The surface that this nanobody covers on the iron donor protein CyaY from Rhodospirillaceae is mostly a face of β-strands, bordered by loops and short stretches of helix. Aliphatic and aromatic side chains lie there among polar and charged ones. All structures and binding effects described here are model predictions, not experimental findings.

Target sequence: MSLDENRFITLADQLIERIADAVEDNLETADADIQSGILTITVPGLGQYVINKHTPNREIWVSSPKSGAYHFAHRDGAWVSTRDAAVVLAPLLSAELGVAV

Starting nanobody: EVQLVESGGGLVQPGGSLRLSCAASGYTVSTFPNGWYRQAPGKGREFVAAIFITGITDYADSVKGRFTISRDNSKNTVYLQMNSLRAEDTAVYYCAALAGSYRSYDYWGQGTQVTVSS

Predicted complex (target, then binder):
Amino acid sequence: MSLDENRFITLADQLIERIADAVEDNLETADADIQSGILTITVPGLGQYVINKHTPNREIWVSSPKSGAYHFAHRDGAWVSTRDAAVVLAPLLSAELGVAV
Amino acid sequence: EVQLVESGGGLVQPGGSLRLSCAASGYTVSTFPNGWYRQAPGKGREFVAAIFITGITDYADSVKGRFTISRDNSKNTVYLQMNSLRAEDTAVYYCAALAGSYRSYDYWGQGTQVTVSS
């Protein structure tokens, strides 16, 4: 069953804001910016992460300069890769950025 | 006003190639993720390819190695190079800009037909 569009948007926006806050709080060398619902995290020496909603599929899409592209769907309070259920958004970013997000 | 206009579709033999173009206006193609989707008759819209702001690309498994998404910022245009076409690739192909907010809808073109038959 697909998630309701308004519910998806609420959950995704909350997640995006939490990630931005965590980066600003915990990773002094990076810059987090949200414009038009798209989160960009600029990490000196590594590159840019882009995190955005893909509303038609009820997914969060992540572009990592370190490991490539991911599509995450909401499952039981977590955002899980549609391609590999072992990959969860917050642990992935935490491992790559070296801070808890 | 954001507008996306696809072109380059047509009739092609299996194994052939086409290049689709998506001319964008009202935004700069490097400022949002852009994607290609397709819809065959009687089926839902299917993800084909995406290009992120960073330039990183992503593809559906069914098209990996055959299709290439790219963009030309000087022409404000997104492309889909389709090689080794198969009958299963027959669909209307749509370009999309992925704005990603509740109060801004994703933007879609009108579509261009691709037909692969002998």

Residues are numbered sequentially along each chain, not by an antibody scheme. Every edit is made to the binder, and each mutant is compared with the working design, the best so far.

The first mutant carries D58L in CDR2. The aspartate packs on the target's A69, hydrogen-bonds to H71 and forms a salt bridge with R83. With this edit, the predicted association seems to deteriorate sharply, and D58 stays. No reliable pose emerges. Leucine can make neither polar interaction, which probably explains the loss.

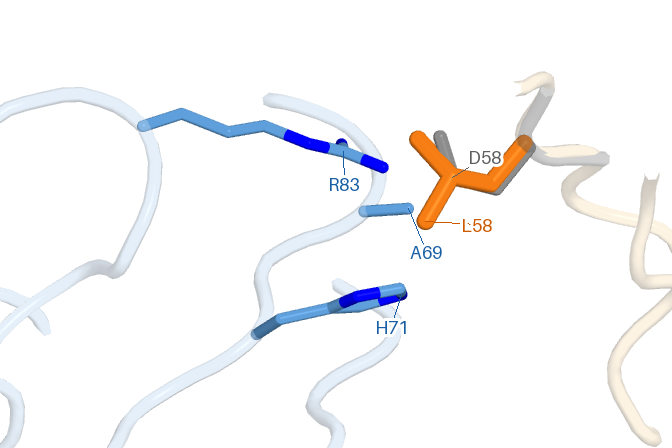
D58L beside target residues A69, H71 and R83, with the old side chain in gray, the new one in orange and the target's residues in blue. Here and below, any dashes link polar atoms that lie close in one sampled model; only those that persist from model to model count as bonds in the text.

S101Y enlarges a CDR3 serine that only grazes the target's S36, G37 and K53. The model points to severely impaired binding, so the serine is kept. The mutant cannot be placed with confidence; a ring may be too bulky so near the target's loop.

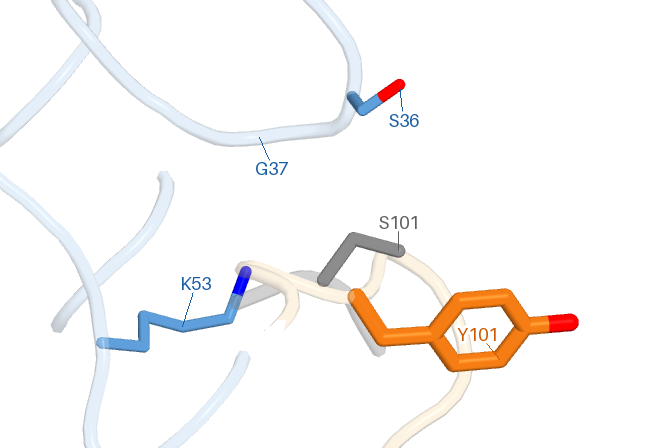
S101Y with target residues S36, G37 and K53.

A50R in CDR2 comes together with L98Y in CDR3. Both original residues rest on the target's W61, and L98 also meets H54. Modeling suggests that the binder loses much of its affinity, and neither edit is adopted. The pose is uncertain. A long, charged arginine could crowd W61, or the tyrosine hydroxyl could lack a partner, but the two effects cannot be separated.

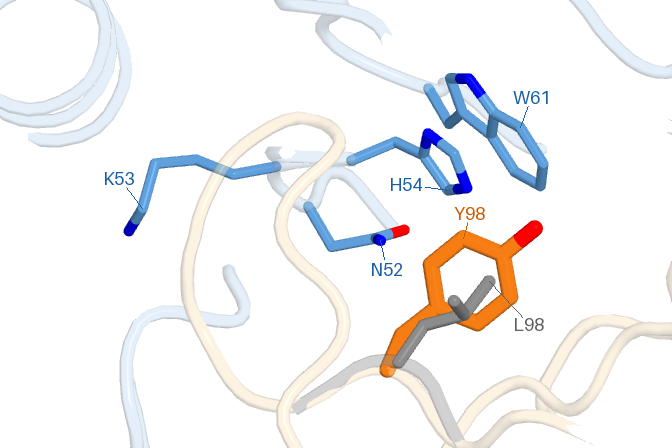
L98Y with target residues N52, K53, H54 and W61.

The next mutant pairs T54N with L98F. In CDR2, T54 packs on the target's Q48 and hydrogen-bonds to S63, while L98 lies against H54 and W61. The computed effect is about neutral, and the working design stands. Asparagine keeps the threonine's contacts, reaches V50 and adds a hydrogen bond to the Q48 backbone. Phenylalanine keeps the leucine's partners, and the binder's P33 now packs on I38. These added contacts bring no evident net gain.

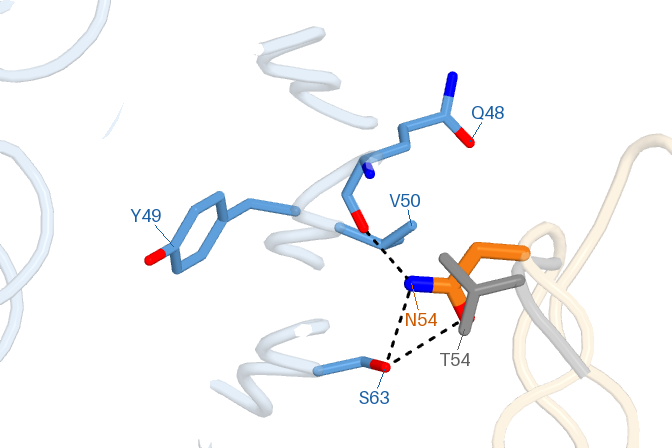
T54N with target residues Q48, Y49, V50 and S63.

L98F is then combined with P33L, which replaces a CDR1 proline in faint contact with the target's I38 and N52. Versus the working design, this mutant is predicted to be a much stronger binder, and both edits are carried forward. L33 packs on the target's N52 and W61, F98 sits on H54 and P56, and the binder's T54 gains V50. Leucine plausibly covers the tryptophan while the phenyl ring settles toward P56, though the credit belongs to the pair.

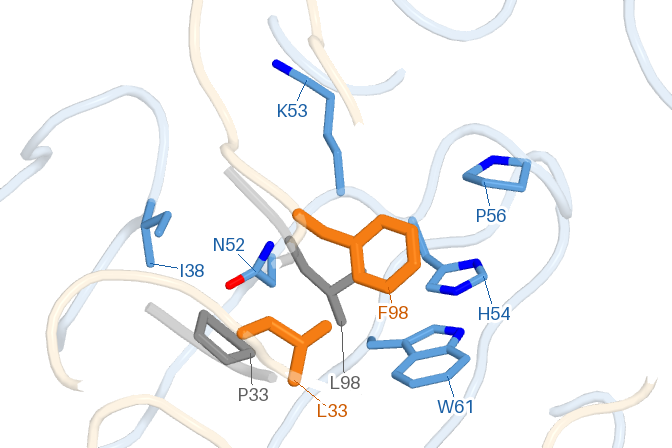
P33L and L98F with target residues I38, N52, K53, H54, P56 and W61.

F52M changes a CDR2 ring that spans the target's V50, W61, V62, S63 and A69. In the model, association seems to deteriorate greatly, and F52 remains. No dependable pose is found. Methionine is hydrophobic, but its flexible chain probably cannot replace a broad, flat ring.

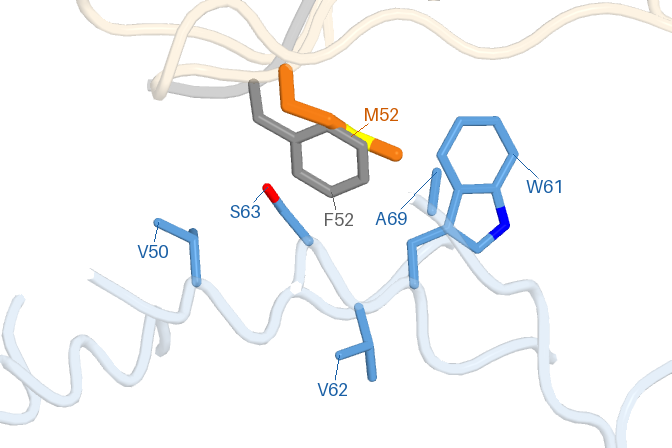
F52M with target residues V50, W61, V62, S63 and A69.

L33G strips away the side chain that packs on the target's N52 and W61. The prediction is heavily impaired binding, and leucine is retained. The complex has no convincing arrangement. Glycine presumably leaves a gap over W61 and may also loosen CDR1.

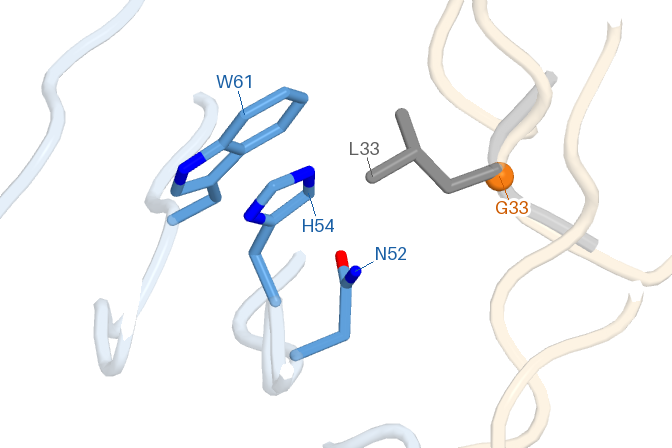
L33G with target residues N52, H54 and W61.

T54N now appears alone. In the current working design, the threonine packs on the target's Q48 and V50 but has no hydrogen bond to S63. Modeling suggests that the binder gains affinity, and N54 joins the working design. The asparagine preserves that packing and hydrogen-bonds to both S63 and the Q48 backbone, while the binder's I53 picks up T40. The longer amide likely bridges polar groups on neighboring strands. Since the earlier pairing with L98F is neutral, its value may depend on the surrounding residues.

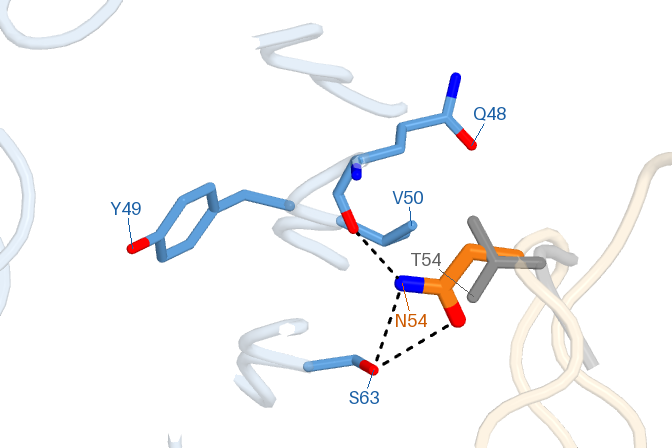
T54N with target residues Q48, Y49, V50 and S63.

T31I alters a CDR1 threonine that just brushes the target's I38. The predicted effect is a reduction in binding, so the edit is dropped. Isoleucine touches I38 no more firmly, and the contacts do not explain the decline.

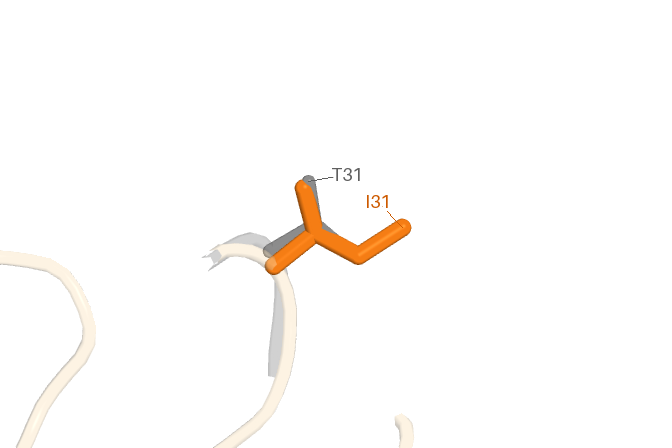
Close-up of T31I, with no target residue near enough to be drawn.

F52R and G100E are introduced together. F52 covers the target's strands around W61, while G100 in CDR3 makes backbone hydrogen bonds to S36 and K53. This mutant is predicted to be a far weaker binder, and it is set aside. It yields no trustworthy pose. Either new charge could be responsible, one displacing the aromatic ring and the other occupying a close backbone contact.

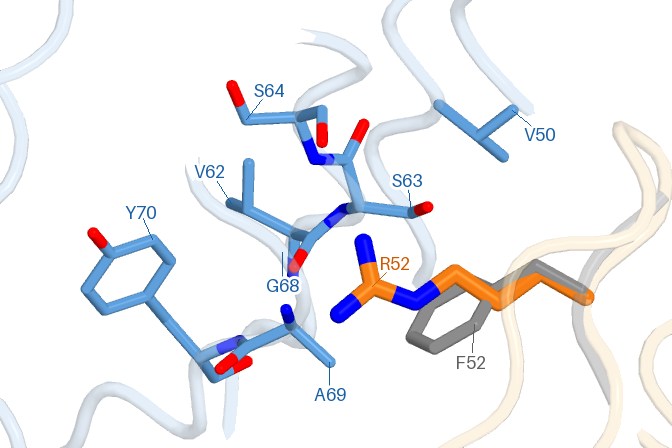
F52R with target residues V50, V62, S63, S64, G68, A69 and Y70.

Y59S and G100A change a CDR2 tyrosine that skims the target's R83 and the glycine bonded to S36 and K53. The modeled association seems to deteriorate, and both original residues stay. S59 is just as marginal to the interface. A100 keeps the S36 bond and packs on G37 and K53, but the hydrogen bond to K53 disappears, as does a backbone bond from the binder's S101 to S36. Even a methyl group may displace this loop, although Y59S could contribute.

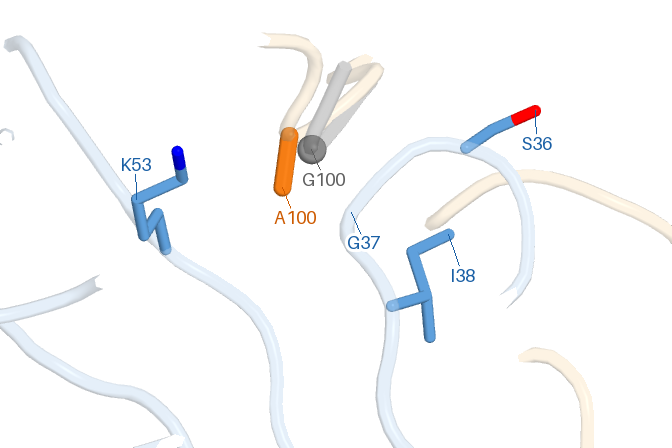
G100A with target residues S36, G37, I38 and K53.

F52L puts a branched aliphatic side chain in place of the ring on the target's V50, W61, V62, S63 and A69. The model returns greatly impaired binding, and phenylalanine is kept. Again the pose is unresolved. Taken with the methionine result, this suggests that the patch needs the ring's size and shape as well as its hydrophobicity.

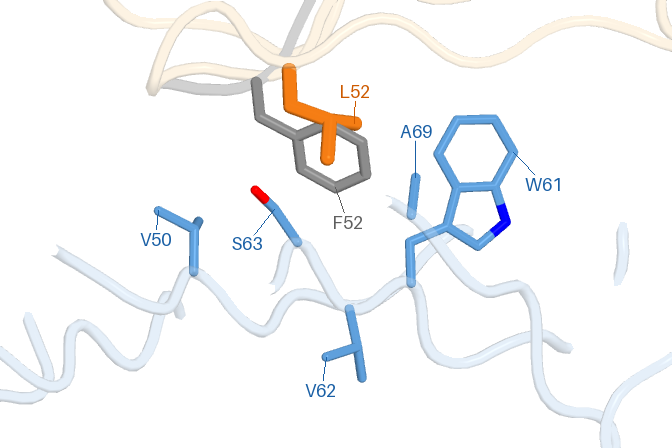
F52L with target residues V50, W61, V62, S63 and A69.

Y102G removes a CDR3 tyrosine with only glancing contact to the target's I9 and D13. Modeling suggests a large gain in affinity, and the mutant becomes the working design. G102 has no persistent contact of its own, but the binder's S101 adds a hydrogen bond to the S36 backbone and its Y105 packs on K53. Less bulk or more backbone freedom probably lets these neighbors seat better.

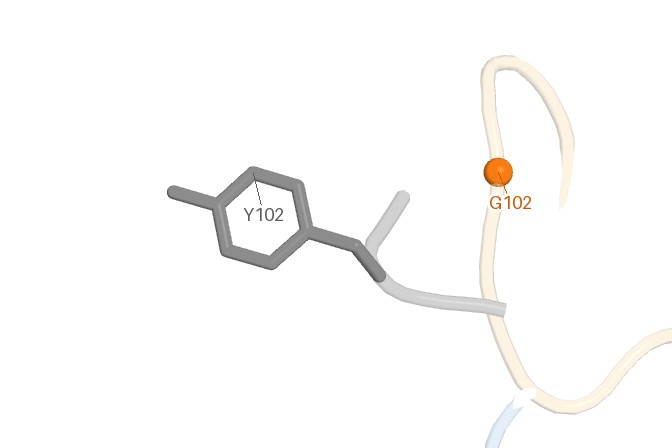
Close-up of Y102G, with no target residue near enough to be drawn.

G100N and S101L replace adjacent CDR3 residues. Both hydrogen-bond to the target's S36, and G100 also bonds to K53. The computed effect is a large reduction in binding, and the pair is discarded. N100 packs on G37 and K53 and L101 on S36, but the hydrogen bonds are gone. The binder's S104 gains a hydrogen bond and packing with T55, while its Y105 loses I9, K53 and T55. The larger side chains appear to rearrange the loop, with neither singled out.

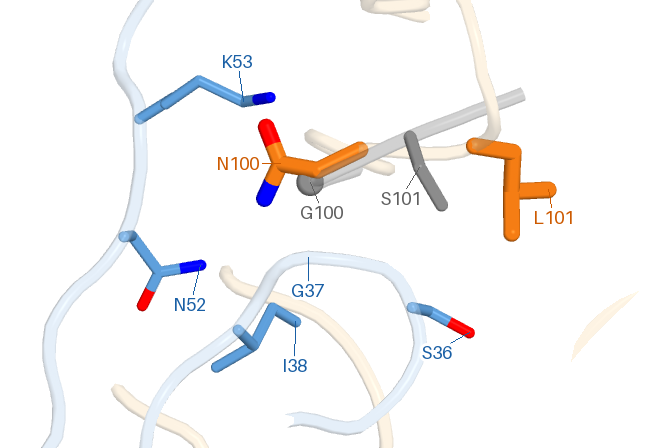
G100N and S101L with target residues S36, G37, I38, N52 and K53.

D106Y exchanges a CDR3 aspartate that rests on the target's P56. The mutant is predicted to be about as good a binder as the working design, which keeps D106. Tyrosine packs on both T55 and P56, so the position seems to accept a ring without profiting from it.

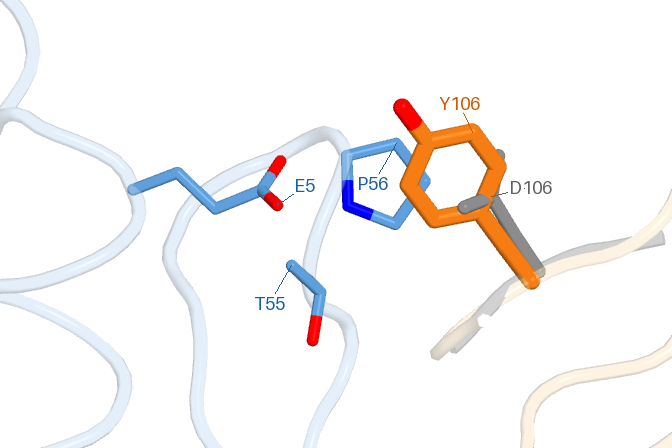
D106Y with target residues E5, T55 and P56.

L33V and Y105N shrink the leucine on the target's N52 and W61 and the tyrosine on I9, K53 and T55. The predicted association seems to deteriorate markedly, and neither edit is kept. V33 reaches only W61, N105 holds no lasting contact, and the binder's S101 loses a hydrogen bond to the S36 backbone. New packing of the binder's A50 on W61 and I53 on I38 does not compensate. Lost coverage at either edited site may be the cause.

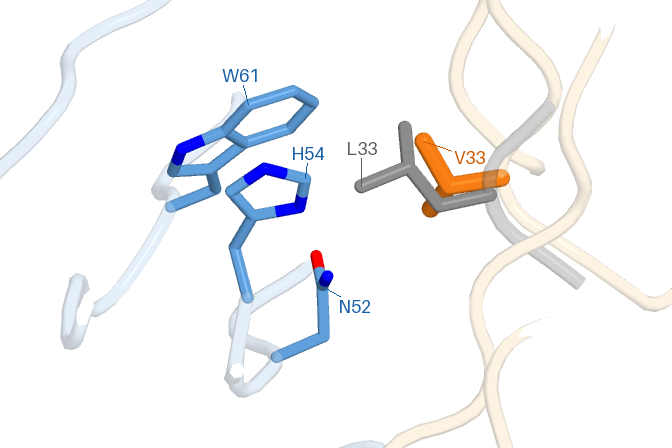
L33V with target residues N52, H54 and W61.

The best design overall carries P33L, T54N, L98F and Y102G. It is predicted to bind far better than the starting nanobody, with a confidently modeled interface.

Final nanobody: EVQLVESGGGLVQPGGSLRLSCAASGYTVSTFLNGWYRQAPGKGREFVAAIFINGITDYADSVKGRFTISRDNSKNTVYLQMNSLRAEDTAVYYCAAFAGSGRSYDYWGQGTQVTVSS

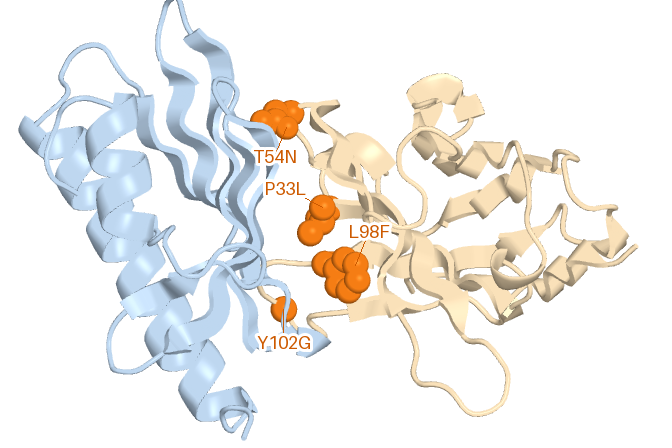
The whole final complex, with the target in pale blue, the binder in pale orange and the side chains that differ from the start as orange spheres.

For this target, the predictions favor a hydrophobic core around its W61. The binder supplies a phenylalanine at 52, where methionine and leucine fall far short, and a leucine at 33, with F98 nearby on the target's H54 and P56. The binder's framework F47 also lies on W61 and its Y37 hydrogen-bonds to H54, although neither is varied. Around this core, the models favor matched polar groups: aspartate at binder position 58 for the target's H71 and R83, and asparagine at 54 for S63 and the Q48 backbone.

In CDR3, the predictions favor small residues, with G100 and S101 hydrogen-bonding to the target's S36 and a glycine at 102, followed by Y105 lying across the target's I9, K53 and T55. Binder position 106 accepts either aspartate or tyrosine. The changes to avoid, on this computed evidence, are losing the ring at 52 or the carboxylate at 58, shrinking 33, placing isoleucine at 31 and enlarging 101. Bulk at 100, arginine at 50 and a small side chain at 105 are also suspect, though each is seen only alongside another edit.